# Antibody replacements at the interface with a zinc-binding protein

The target is a zinc-binding protein: MKRQDYKDLPIVYSCSGCSSAAQTANYIALKLDREGEAEMSCISGVGGNVPHLVDIARSGRPIIALDGCPLACVVHCLQQRGVSANFHWLLNEQGVRKRYHTDIDQKQADELANKVAEQARKLRGRVK

The starting antibody Fv, with VH and VL each numbered sequentially: VH: QVQLVQSGAEVKKPGASVKVSCKASGYTFTYDLIHWVRQAPGQGLEWMGRIFPEFDDTKYAPRLQDRVTMTRDTSTSTVYMELSSLRSEDTAVYYCARLNLLDPERSFVWGQGTTVTVSS VL: DVVMTQSPLSLPVTLGQPASISCKSSQSIDDDGPSYFFNWFQQRPGQSPRRLIYKASERDSGVPDRFSGSGSGTDFTLKISRVEAEDVGVYYCMQSYYFPWTFGQGTRLEIK

Folding the sequences together gives this model.
């Protein structure tokens, strides 16, 4: 298995929520993690000031932040802990529509995940 | 207090290019979006696109995508908008405007505008 | 593109009287509460635009309390309770959620 390889990967945070835009961010983050392109960590722990999760955010590893909308909850959580992302997307600007009570557009999400994976590869191994 | 100061008026011939600058006073570009909006004489506002200077990331309005380029110089806190293949319809006042995602009360600071006139 | 439709396009008002401007969007601007991405701008003659209202109903810094915004979904309203001479100008609604950002056509307010 390849658990040791994750320390060289960027950290990815997705916003959480019930909208299709938030779920698209979450899907992308999970896909990057499962494919070994980034390691997903818990944004709610960063926002809630959970010491272990804040330490991960402050580790110096590159950070990818995926927000579903311009409220930018992920970057707000990071900023509260003195941390800046190295790459940030607002998915509404990438053509993702905010809808409630419906599934994500998976073809769109896969296309966006490929683009985020390219950015993750550029960030790999770098210290912030 | 953020201020945006734009370069001066330009007169251009059709087919030329124009490059307008927008200098932000005193701030880093952390989570700033700089938007460009234009206004033809007697008409409304048209969004042209935006740049995230920190990430050098751009999104352009689809109708202008082939002709507009936005760039930045982080050392001088300046962003640029270049519009190529100018037409008389591009005669307008061009504004830059700042959105900071972490400070929404200050998110729509506008530059003073730059008049670009395209005439034969 | 989300189309923002203002009415009226021209609004002559007697000094001291109320004014009301409507803006309708072709798609809902955030269905789960006050619209955080809906804005009103004022452009006085010869000046850059100035934000009056953000989040559909919040006054920007320095905006007199005679200005108020309301609405949600697709229907938004800007009201001026007592029009003053300094209120002459063009008023624009704008949405900042969907790509690309779009403005209404503008409403020209003038004192008759």

All structures and binding effects here are computer predictions, not measurements.

## The VH loops

Does VH L101W, in CDR-H3, improve on the starting design?

No, this mutant underperforms in silico, and the starting design remains the template, the best design so far and the parent of the next mutant. VH L101 rests against target A72 and L90, while its backbone hydrogen-bonds to target H76. The tryptophan mutant cannot be placed reliably on the target, so its contacts are unknown. A plausible inference is that a site suited to leucine lacks room for a broad, rigid indole.

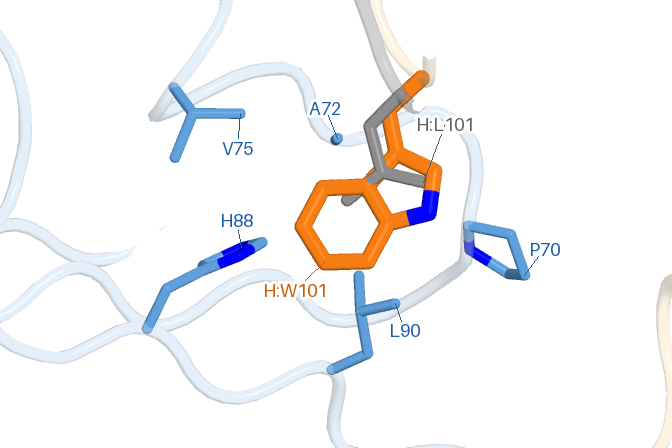
VH L101W, with the old side chain in gray, the new one in orange and target P70, A72, V75, H88 and L90 in blue. Here and below, any dashes link polar atoms that lie close in one sampled model; the description keeps to bonds found in a majority of the models.

What does VH D56G do in CDR-H2?

The replacement is predicted to be damaging and is dropped. VH D56 has no consistent contact with the target, and the mutant's binding position is uncertain, so contacts do not explain the result. Glycine allows the backbone more freedom, which may unsettle the loop that presents neighbouring VH F55.

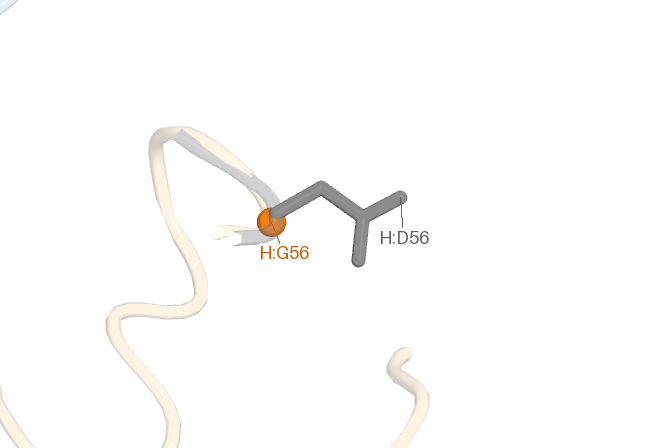
VH D56G, with no target residue near enough to be drawn.

How do VH E54K and VH L99Y fare together?

Predicted binding is stronger, and the double mutant becomes the template. VH E54 only grazes target A85, and the lysine lightly brushes target S84 and A85. At VH position 99, neither leucine nor tyrosine keeps a contact with the target. These small differences offer little explanation. The charge reversal may suit the local surface, or the tyrosine may support the shape of CDR-H3, but neither replacement can be credited separately.

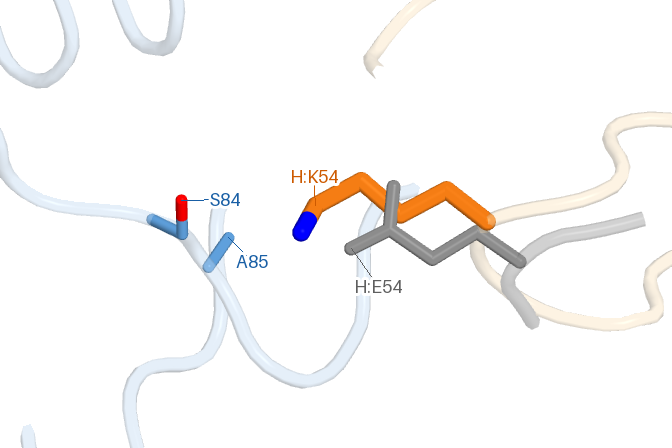
VH E54K beside target S84 and A85.

## Around target E93 and the H88 strand

What follows from VL F99L in CDR-L3?

This mutant outperforms the template in silico and takes its place. Leucine lies against target E93, just as phenylalanine does. Nearby, VL Y97 loses a hydrogen bond to the backbone of target K98, so the contacts alone do not account for the gain. Perhaps the smaller, more adaptable side chain fits more easily along the carbon atoms of the glutamate.

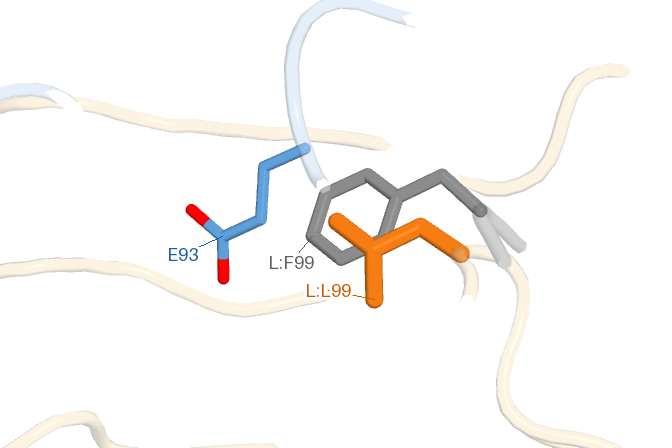
VL F99L beside target E93.

What happens when VH F55V is paired with VL D31E?

Predicted binding is far weaker, and neither replacement is kept. In the template, VH F55 spreads across target A85, N86, F87 and H88, where a loop runs into a strand, and VL D31 leans on target Y100. The mutant yields no trustworthy model of the complex. Short, branched valine probably cannot cover the surface that a phenyl ring does, although this pair alone cannot show which replacement is responsible.

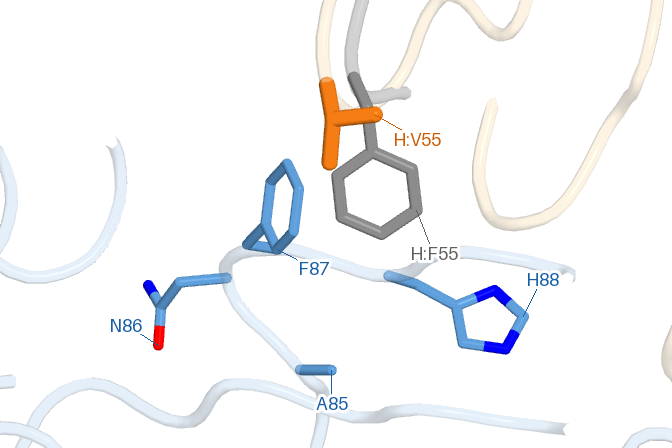
VH F55V with target A85, N86, F87 and H88.

Does adding a hydroxyl through VH F52Y make a difference?

Yes, it is predicted to be advantageous, and it joins the template. VH F52 scarcely reaches target H88, whereas tyrosine both sits against that histidine and hydrogen-bonds to it. Histidine's ring nitrogens can donate or accept hydrogen bonds, making it a natural partner for a hydroxyl. The likely benefit comes from adding this polar interaction while preserving the aromatic ring.

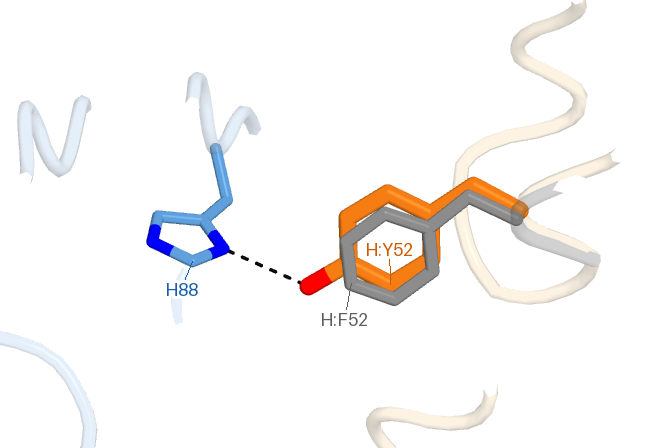
VH F52Y beside target H88.

## The target loops at Y100 and P70

How does VL D31E behave on its own?

It is predicted to be tolerated, with no clear gain, so the template keeps aspartate. In the current template, VL D31 only skims target K98 and R99. The longer glutamate reaches target Y100, resting against it and hydrogen-bonding to its backbone. The cost of ordering a more flexible side chain may offset these contacts. The result also points to VH F55V as the likelier cause of the earlier pair's large loss, though the template has changed in between.

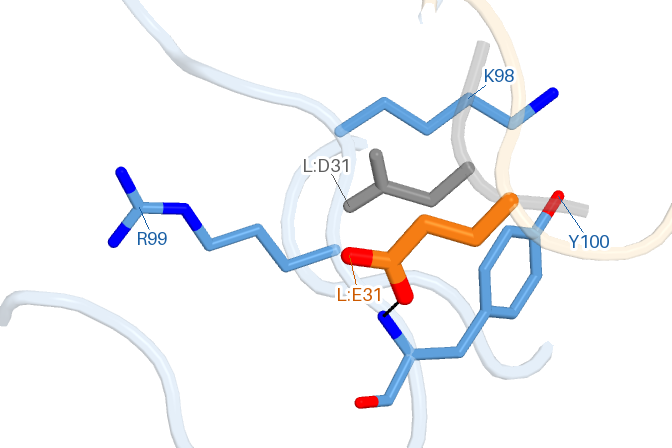
VL D31E with target K98, R99 and Y100.

What is the effect of VH R106W in CDR-H3?

Predicted binding stays about the same, and the template is unchanged. VH R106 hydrogen-bonds to the backbone of target P70 and lies alongside target L71. Tryptophan retains the contact with that leucine but gives up the hydrogen bond, and VL F37 loses its own contact with the same residue. The indole's broad nonpolar face may make up for these losses without adding anything further.

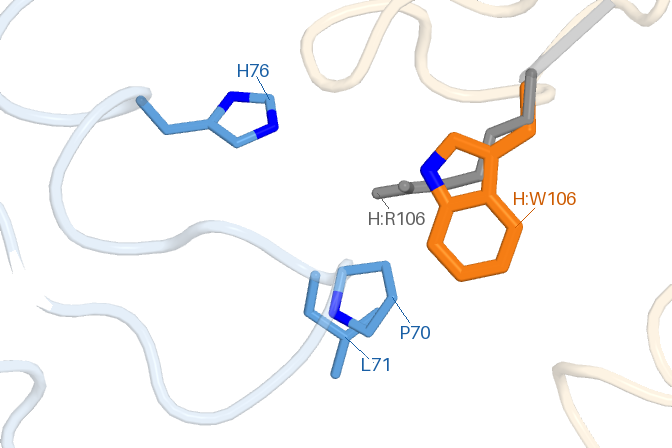
VH R106W with target P70, L71 and H76.

## CDR-H2 and the CDR1 loops

Is VH F55Y expected to help or hurt?

Neither: it performs much like the template in silico, and phenylalanine stays. Both rings cover target N86, F87 and H88. At target A85, tyrosine exchanges a packing contact for a hydrogen bond to the backbone, while VH Y31 loses its bond to that residue's backbone. This looks like an even trade. Set beside the valine-containing mutant, it suggests that the aromatic surface is what matters here.

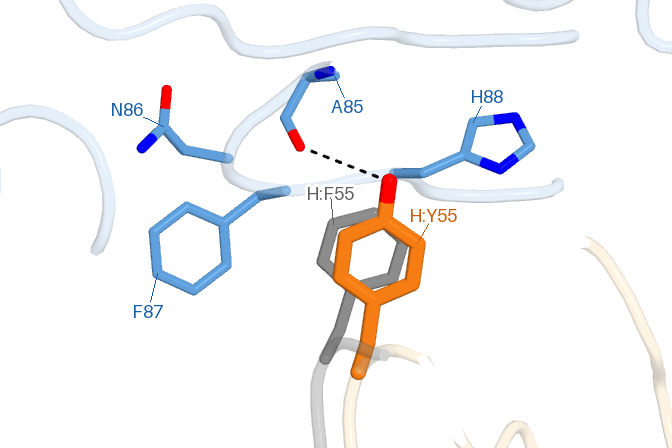
VH F55Y with target A85, N86, F87 and H88.

What if VL D31F puts a ring in place of an acid?

This mutant is a comparable predicted binder and is not carried forward. Phenylalanine settles against target K98, where aspartate makes only glancing contact with target K98 and R99. Lysine's long carbon chain can accommodate an aromatic neighbour, but no net benefit appears. Since aspartate, glutamate and phenylalanine fare alike, this position seems permissive.

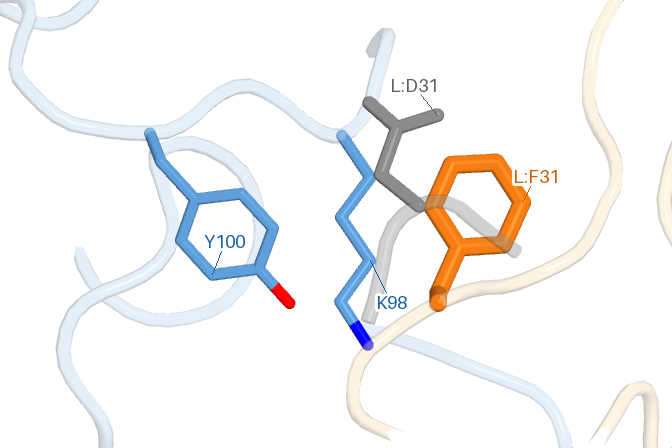
VL D31F with target K98 and Y100, the old binder superimposed on the new pose.

Does removing a positive charge with VH K59Q matter?

Predicted binding is essentially unchanged, so lysine remains in the template. VH K59 hydrogen-bonds to target Q94, while glutamine bonds to the backbone of adjacent target E93. Both side chains are hydrogen-bond donors, and each finds a partner on this helix. The charge itself therefore appears dispensable.

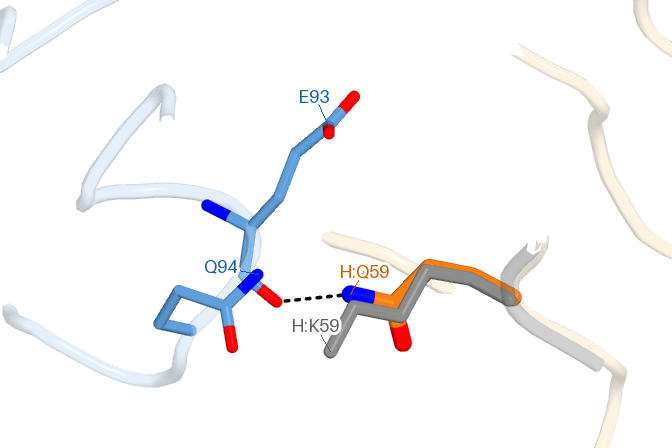
VH K59Q with target E93 and Q94.

What comes of combining VH R50K with VH Y52F?

The mutant is a far poorer predicted binder, and the template stands. Lysine preserves the salt bridge that VH R50 makes with target E93. Phenylalanine, however, loses the tyrosine's hydrogen bond to target H88 and is left hardly in contact with it. Elsewhere, VH K54 loses a hydrogen bond that it makes to target S84 in the template, and VH L101 comes away from target P70.

Undoing the favorable VH F52Y probably explains some of the loss. Lysine may contribute too, since it is shorter than arginine and offers fewer hydrogen-bonding directions, but its effect is not isolated.

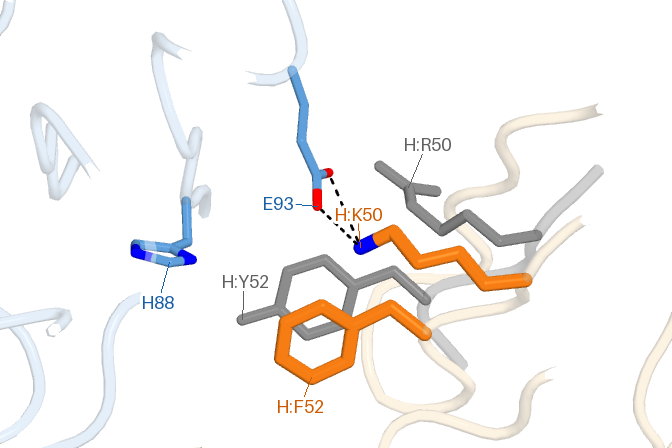
VH R50K and VH Y52F with target H88 and E93.

How does the interface respond to VH L33N together with VH Y52N?

It underperforms by a wide margin in silico, and both replacements are discarded. VH L33 lightly touches target L90 and E93, and VH Y52 engages target H88 through packing and a hydrogen bond. Neither asparagine holds a lasting contact with the target. VH K59 gains a contact with target E93, but VL Y97 no longer packs against target N92, nor VL Y98 against target R97.

Asparagine can form hydrogen bonds, yet it is probably too short to stand in for tyrosine. Losing the nonpolar leucine may also disturb the loops, so the blame cannot be divided.

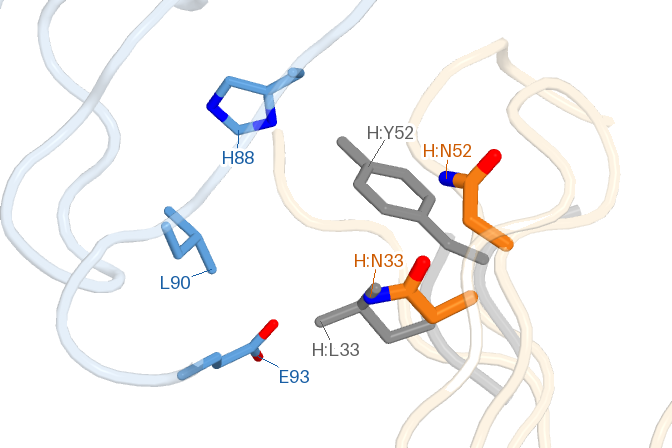
VH Y52N and VH L33N with target H88, L90 and E93.

Does removing a hydroxyl through VL Y36F make a difference?

The replacement is predicted to be neutral, and the template keeps tyrosine. Either ring rests against target L71. A leucine side chain offers no hydrogen-bond partner, so the ring presumably supplies the useful contact and the hydroxyl adds little.

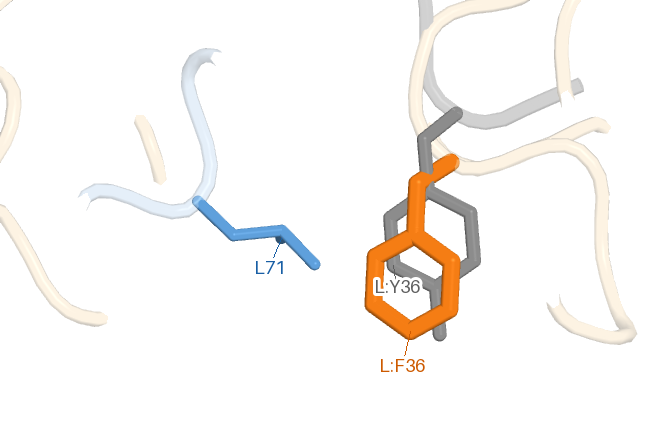
VL Y36F beside target L71.

## The whole interface

The best design in the series carries VH F52Y, VH E54K, VH L99Y and VL F99L. Its predicted binding is far stronger than that of the starting design, and its interface is modelled with moderate confidence.

Its sequence is: VH: QVQLVQSGAEVKKPGASVKVSCKASGYTFTYDLIHWVRQAPGQGLEWMGRIYPKFDDTKYAPRLQDRVTMTRDTSTSTVYMELSSLRSEDTAVYYCARYNLLDPERSFVWGQGTTVTVSS VL: DVVMTQSPLSLPVTLGQPASISCKSSQSIDDDGPSYFFNWFQQRPGQSPRRLIYKASERDSGVPDRFSGSGSGTDFTLKISRVEAEDVGVYYCMQSYYLPWTFGQGTRLEIK

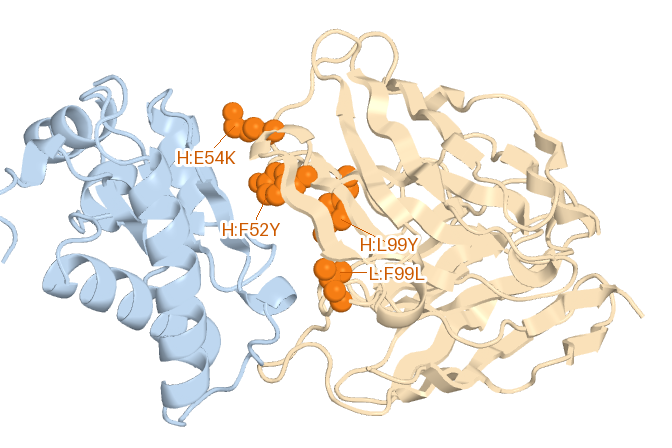
The final complex, with the target in pale blue, the binder in pale orange and the side chains that differ from the start as orange spheres.

Along target A85 to H88, the predictions favor aromatic side chains: tyrosine at VH 52 to hydrogen-bond to the histidine, and phenylalanine or tyrosine at VH 55 for coverage. Beside target E93, they favor leucine over phenylalanine at VL 99, with VH R50 supplying a salt bridge. VH K54 and VH Y99 are supported only as a pair.

The target's nonpolar surface around P70, L71, A72, V75 and L90 is met by VH L101, VH L102 and the rings of VH Y31, VL Y36, VL F37 and VL Y97. The target loop from R97 to Y100 takes polar partners in VL Q27, D30 and D32. Most of these residues are never varied, so their roles rest on the modelled structure alone.

VL 31, VL 36, VH 59 and VH 106 accept the replacements tried without clear gain, even where new contacts form. The predictions favor avoiding tryptophan at VH 101, glycine at VH 56, and combinations that remove the ring at VH 55 or the tyrosine at VH 52.